Substitutions in a minibinder against a Leuconostoc DUF6314 protein

Target, a DUF6314 domain-containing protein from Leuconostoc (possibly one domain of it): MMNLKQFFSGQWDITRTITDSDKRLYATVRGTANFCHHTQNALILEEKGQVSLVDTGRNLDFTRQYIYVFDQQGMSIYFHDDITANNGLYQAYDWDDKSKQLQPRDKYLCSLDVYDAQFHLENAKTFWQNTDVVGPHKDYHVKTIFTRKNA

Starting minibinder, 82 residues: MRTREKRFDLRRGSREWSLYLRFEPRPDGTYRLTASLRSPRGITFEVFEDGLDEEEVEDILSRPVLSVNPGDPDDVILWLRR

Here is the predicted structure of the unmutated complex.
Amino acid sequence: MMNLKQFFSGQWDITRTITDSDKRLYATVRGTANFCHHTQNALILEEKGQVSLVDTGRNLDFTRQYIYVFDQQGMSIYFHDDITANNGLYQAYDWDDKSKQLQPRDKYLCSLDVYDAQFHLENAKTFWQNTDVVGPHKDYHVKTIFTRKNA
Amino acid sequence: MRTREKRFDLRRGSREWSLYLRFEPRPDGTYRLTASLRSPRGITFEVFEDGLDEEEVEDILSRPVLSVNPGDPDDVILWLRR
């Protein structure tokens, strides 16, 4: 059985791309992620870095936070400000040891937008997250690659 | 030049979210943008951009936020992309 809390814990470098349905690049991201201890079964994720907007060449600095909560089946991601199941849950995932993937239990729905995300744990030093977002006014893909610092 | 602020309410079910914009004048005659995705308990996502002129400030302040999902920081980035 995989110890997901132990795997995610610590500091990572990140790269992220945001693309449209035709694989056109909207933005790239470079930064860091730190999964800090929160409780026995939870980590706080803090990301920070820079976004580069391809069409305009504009650069944005950013920070974002989530809470990762782990159980025997996998993990759940909550918006940083709320860990209740009905109010702050972003998405829950089941761990599949065969494929080394976290697969979503349900798609995340916000209004008419559908969010479909998965994680792949490549090895002790690398994982990635892919998210597809489809709705009446949006159709984009987000890929984030995490590479462990000081492994 | 004066600080400009605007708040967009992005209600999600019983949750009250907002996108908060702050444009601060800088000594070089440009503005620094801070855009914050906020909930009742705090800030979950922020972006910062330097070097905006008056036209860019007015353009951003006039945008609708109908497509911005309060739970998705990438929507904020794409909304700012224009």

The site lay mostly on the target's β-strands. Binder strand 4 paired with the backbone of target D61, T63 and Q65, while helix 2 and the preceding loop lay against target I18, Y26, Y115, K138 and Y140. Binder R15, S39 and R41 gathered around target D81.

Nothing was measured in the laboratory, and all structures and outcomes were computed. Each variant was compared with its parent, the best design up to that point. Residues belong to the binder unless assigned to the target.

R12D in strand 1 and E46F in strand 4 together left computed binding about the same. R12 had only grazed target C110, whereas D12 rested against it and hydrogen-bonded to target Y108. Position 46 kept its backbone hydrogen bond to target T63, which requires no particular side chain. The parent was retained.

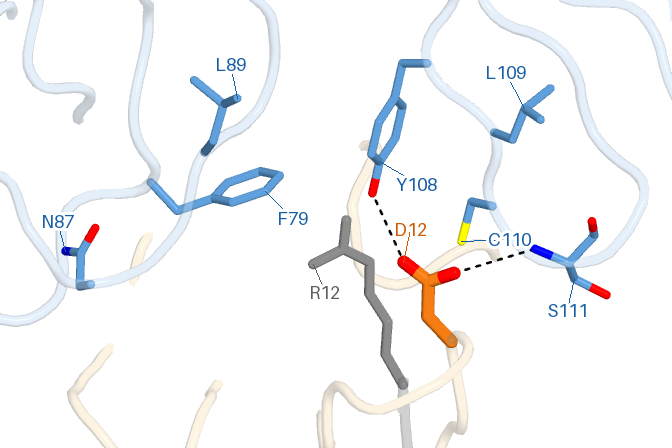
R12D near target Y108 and C110, with the old side chain gray, the new one orange and target residues blue. The close-ups each come from a single predicted structure, whose polar contacts are dashed; the discussion ignores those that don't recur across predictions.

S67D and N69D, in the loop before helix 2, had no clear net effect on predicted stability and were not kept. D69 exchanged a hydrogen bond to target Y115 for one to Y108. D67 touched target H137 but brought a negative charge close to target D113, so a gain and a cost may have cancelled.

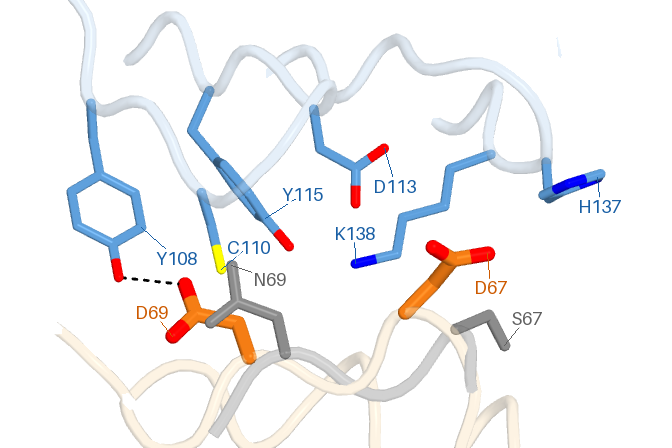
S67D and N69D with target Y108, C110, D113, Y115, H137 and K138.

With R41M in the loop before strand 4 and F48D in that strand, computed binding went down. Methionine lost the arginine's salt bridge to target D82 and hydrogen bond to the target D81 backbone. D48 still paired with the backbone of target D61 but no longer lay against that acidic residue. Either loss could have been responsible.

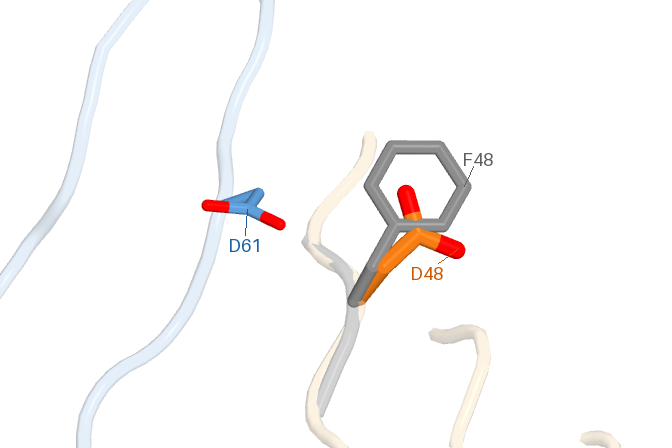
F48D beside target D61.

T44N and V47H, both in strand 4, were predicted to destabilize the complex severely. N44 kept the backbone bond to target Q65 and added a hydrogen bond to target D81. H47 touched target L60 as well as F62, placing a polar ring against nonpolar side chains. That mismatch may have mattered, as may contacts lost in helix 2.

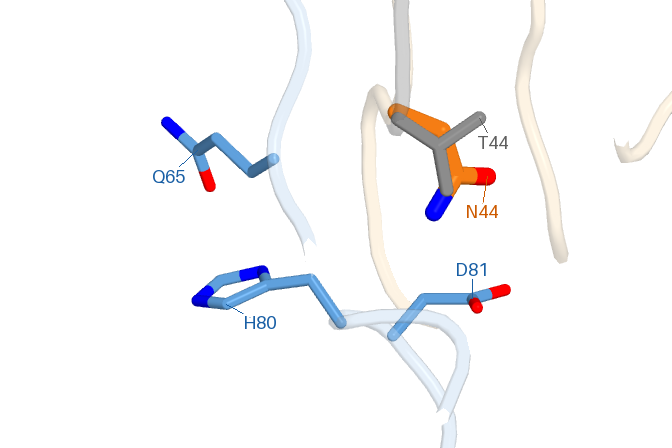
T44N with target Q65, H80 and D81.

D75E in helix 2, with R81V just after it, lowered computed binding. E75 preserved the hydrogen bonds to target Y115 and Y140 and the salt bridge to K138. V81 still touched target L53 but lost the arginine's contact with Y26 and salt bridge to D55, making it the likelier cause.

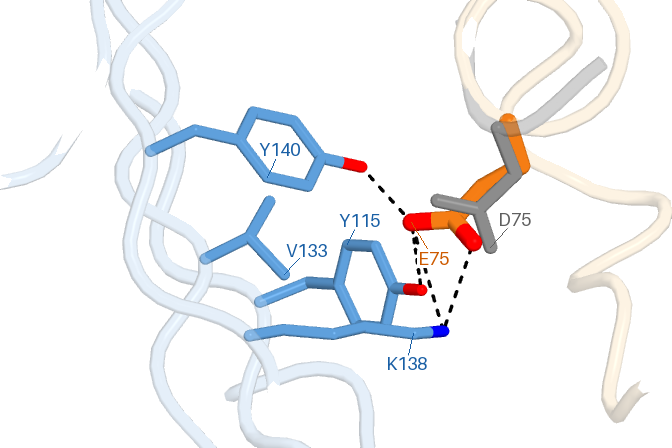
D75E with target Y115, K138 and Y140.

I77T in helix 2 made little difference to predicted stability. Threonine, β-branched like isoleucine, remained against target V51, so this contact appeared to tolerate a smaller, more polar residue. The starting design stayed the parent.

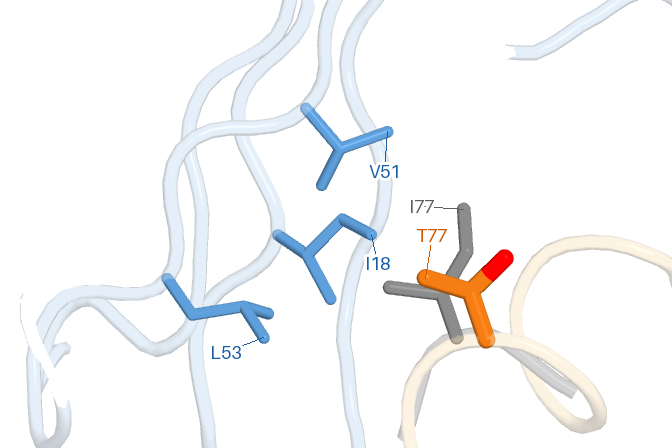
I77T with target I18, V51 and L53.

Computed binding fell sharply with R41K in the loop and L78F in helix 2. Lysine kept the salt bridge to target D82 but not the hydrogen bond to the D81 backbone. Phenylalanine touched target Y26 and Y140 but lost I18, suggesting that a rigid ring fitted less well than leucine. Neither substitution was tested alone.

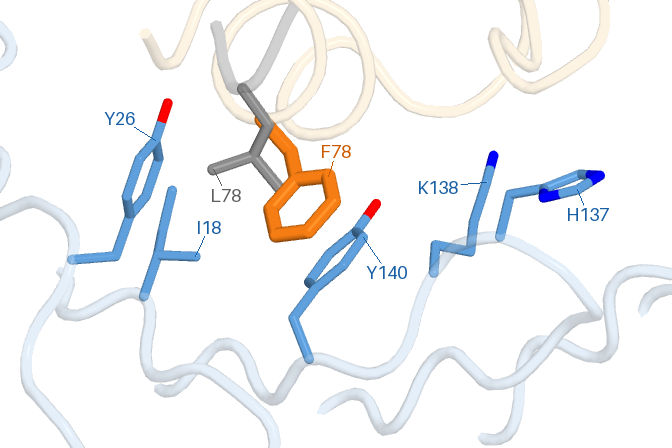
L78F with target I18, Y26 and Y140.

N69D in the loop and P73L at the start of helix 2 were together predicted to stabilize the complex. D69 again hydrogen-bonded to target Y108. Proline had touched only target R64, while leucine also reached F62, which F45 and V47 ceased to touch. This nonpolar contact may have helped, although the effects were not separated. Both substitutions entered the new parent.

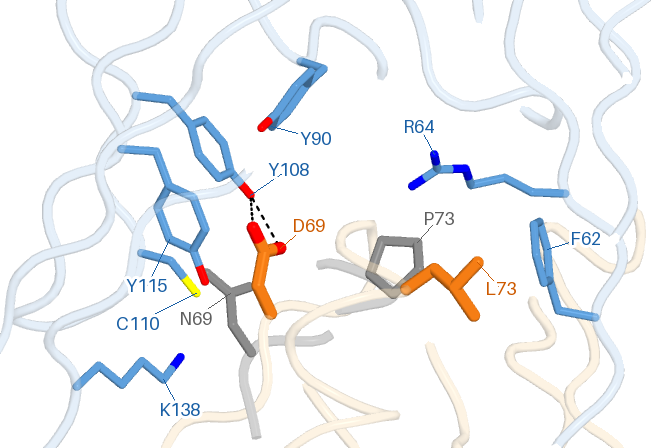
N69D and P73L with target F62, R64, Y108, C110 and Y115.

On this parent, the loop substitution S67D was predicted to destabilize the complex and was discarded. As before, the backbone bond to target K138 survived and the aspartate touched target H137 while approaching D113. Charge repulsion was a plausible cause, one that N69D may have masked when the two were introduced together.

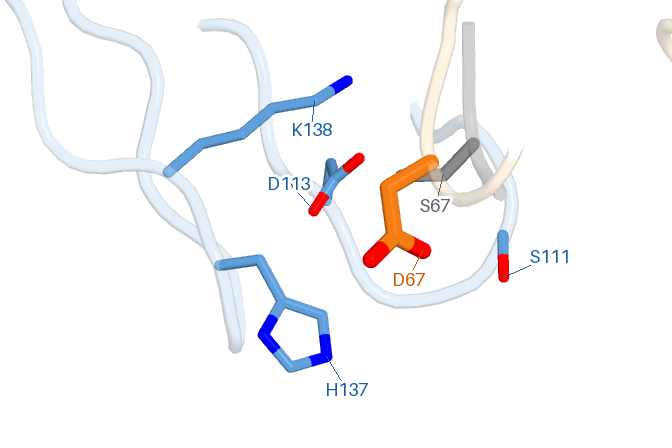
S67D with target D113, H137 and K138.

L73M and I77P, both in helix 2, sent computed binding far down. Methionine kept target R64 but exchanged F62 for Y66 and F79. P77 still touched target V51, but proline cannot donate a helical backbone hydrogen bond. Strain in the helix, the altered contacts at 73, or both could explain the drop.

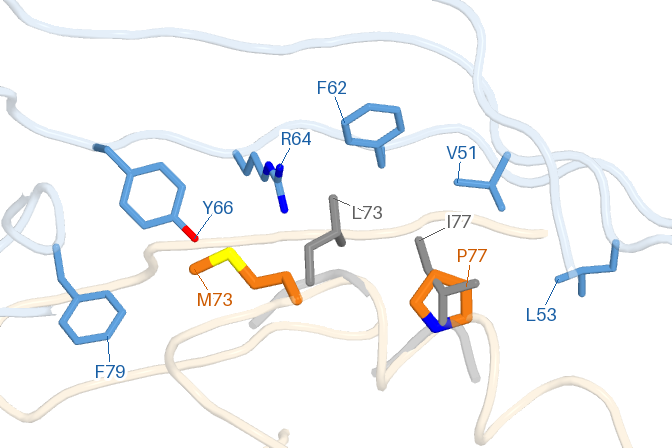
L73M and I77P with target V51, F62, R64, Y66 and F79.

S39A in strand 3 and R81K after helix 2 left predicted stability essentially unchanged, and the parent stood. Alanine replaced a hydrogen bond to target D81 with simple contact. Lysine stayed against target L53 and added L60, though its charge came near R58. The serine hydroxyl thus seemed dispensable in this combination.

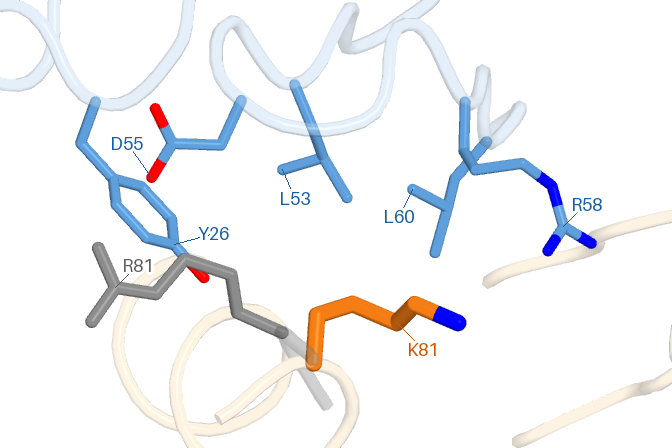
R81K with target Y26, L53, D55, R58 and L60.

With D72S alone, in the loop before helix 2, computed binding went up. Serine gave up the aspartate's hydrogen bonds to target Y115 and Y140 but remained against Y115. Meanwhile D69 left target Y108 and formed a salt bridge with K138, despite nearing D113, and D74 reached target Y140. Removing one charge from this acidic stretch may have let its neighbors settle more favorably. This variant became the parent.

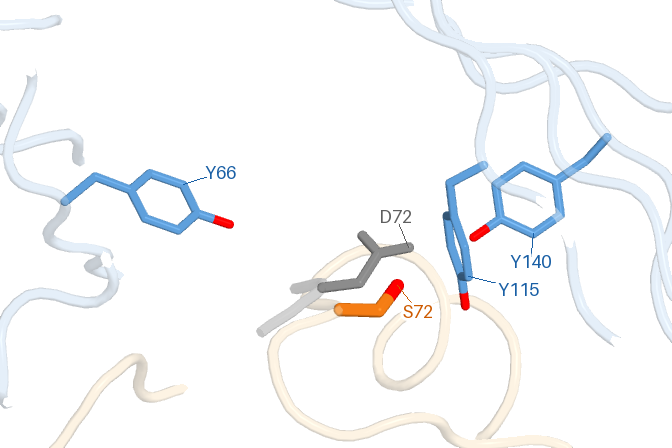
D72S with target Y66, Y115 and Y140.

S72K in the same loop and R82K at the C-terminus were predicted to weaken the complex. K72 extended to target Y90 and Y108, hydrogen-bonding to Y90. K82 lost the arginine's contact with target R58 and backbone bond to T56. That loss, or the cost of placing a charge among tyrosines, may have outweighed the new contacts.

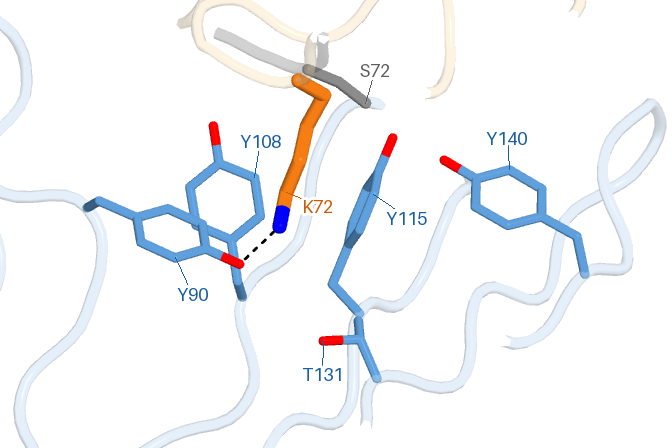
S72K with target Y90, Y108 and Y115.

Computed binding also declined with W17F in strand 2 and L73A in helix 2. F17 touched target F79, as tryptophan had. Alanine kept target R64 but no longer reached F62, consistent with a preference for leucine at 73, though the pair did not establish it.

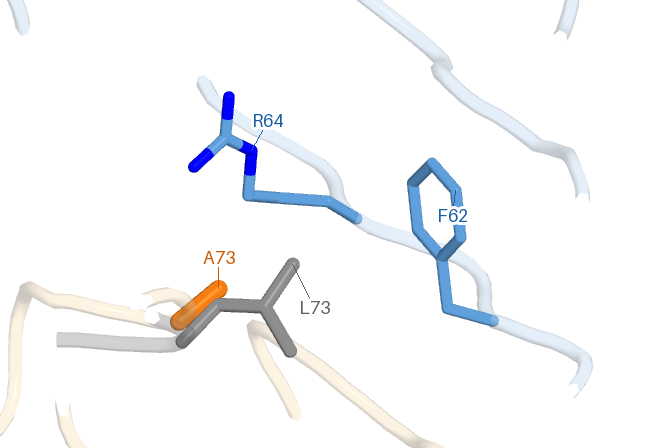
L73A with target F62 and R64.

The loop substitution P70N neither raised nor lowered computed binding appreciably and was not adopted. Proline had only brushed target Y108 and C110, whereas asparagine lay against C110 and hydrogen-bonded to D113 and Y115. However, D69 lost its contacts with target C110 and Y115, so one residue apparently just took over from another.

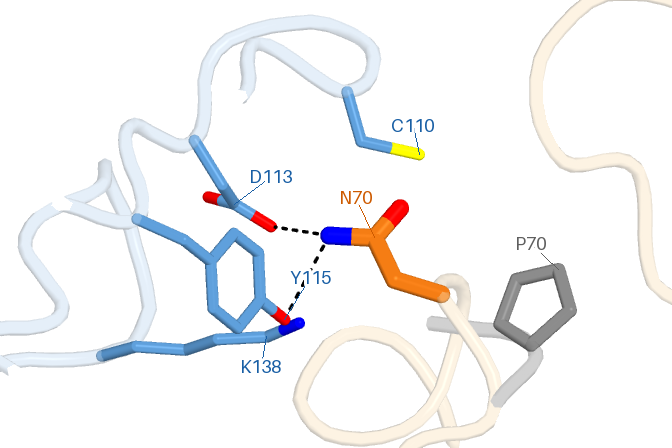
P70N with target C110, D113, Y115 and K138.

L80I and R81I, at the end of helix 2, were predicted to destabilize the complex. L80 had made no persistent contact, and I80 only skimmed target R58 and L60. I81 kept target L53 and gained L60 but lost Y26. As with valine, a short, branched, uncharged residue may have been a poor replacement for arginine.

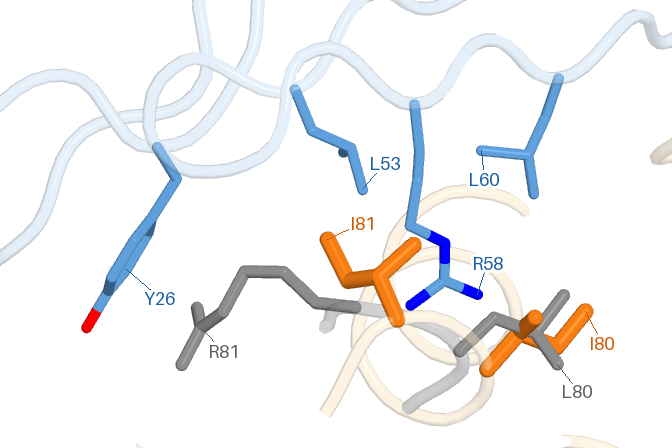
L80I and R81I with target Y26, L53, R58 and L60.

S72M and R81W, in the loops flanking helix 2, reduced computed binding. Methionine added target F79, Y90 and Y108 to the serine's contact with Y115. Tryptophan kept target L53 and exchanged Y26 for R58 and L60, while R82 lost its backbone bond to target T56. The broader contacts did not explain the decline, although crowding was possible.

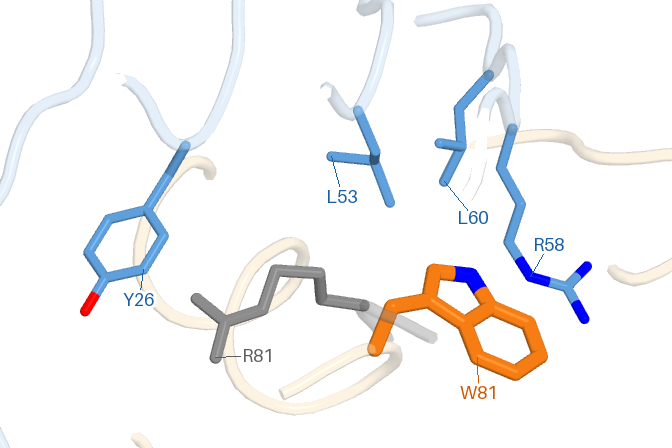
R81W with target Y26, L53, R58 and L60.

W17F in strand 2 and T44R in strand 4 were predicted to stabilize the complex. R44 lacked the threonine's backbone bond to target Q65, but lay against F79 and formed a salt bridge with D81. F17 no longer touched target F79, and R15 lost its bonds to target D81 and N87. R44 thus appeared to take over both roles, possibly in room left by the smaller F17, so neither substitution could be credited alone. Both were kept.

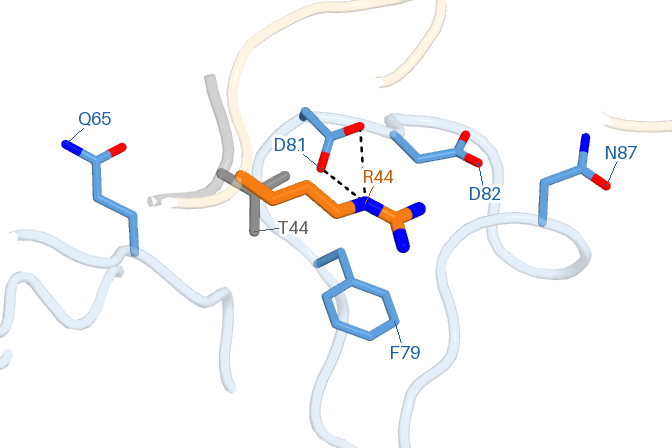
T44R with target Q65, F79, D81 and D82.

This variant was the best overall, carrying W17F, T44R, N69D, D72S and P73L. Its interface was predicted with confidence, and its computed binding was far above that of the starting design.

Final minibinder: MRTREKRFDLRRGSREFSLYLRFEPRPDGTYRLTASLRSPRGIRFEVFEDGLDEEEVEDILSRPVLSVDPGSLDDVILWLRR

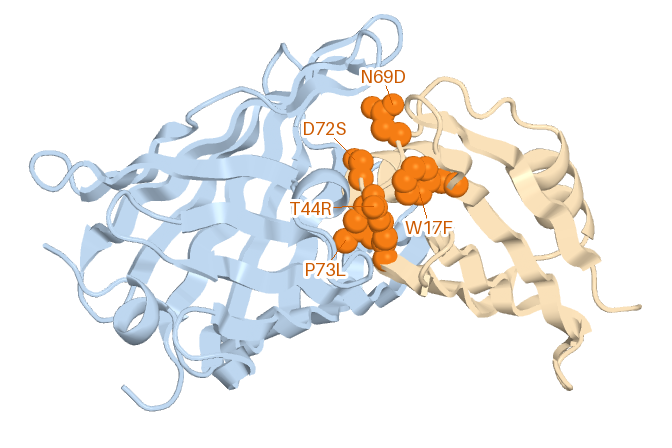
The final complex, with the target pale blue, the binder pale orange and side chains that differ from the start shown as orange spheres.

Overall, the predictions favored a binder that paired with the backbone of target D61 and T63 through positions 48 and 46 and presented arginines at 41 and 44 to target D81 and D82. Nonpolar contacts came from L73 against target F62, V47 against L60, and L78 against I18, Y26 and Y140, while isoleucine or threonine served at 77. Around target Y115 and K138, the favored arrangement was aspartate at 69 and 75 with a small, neutral serine at 72. Position 81 fared best with a long, basic side chain beside target L53.

The predictions argued against aspartate at 67, near target D113, and favored serine over aspartate at 72. Less certainly, because the substitutions came in pairs, they disfavored replacing R41, histidine at 47, long side chains at 72, proline at 77, phenylalanine at 78 and uncharged residues at 81. Additional contacts alone did not reliably improve computed binding.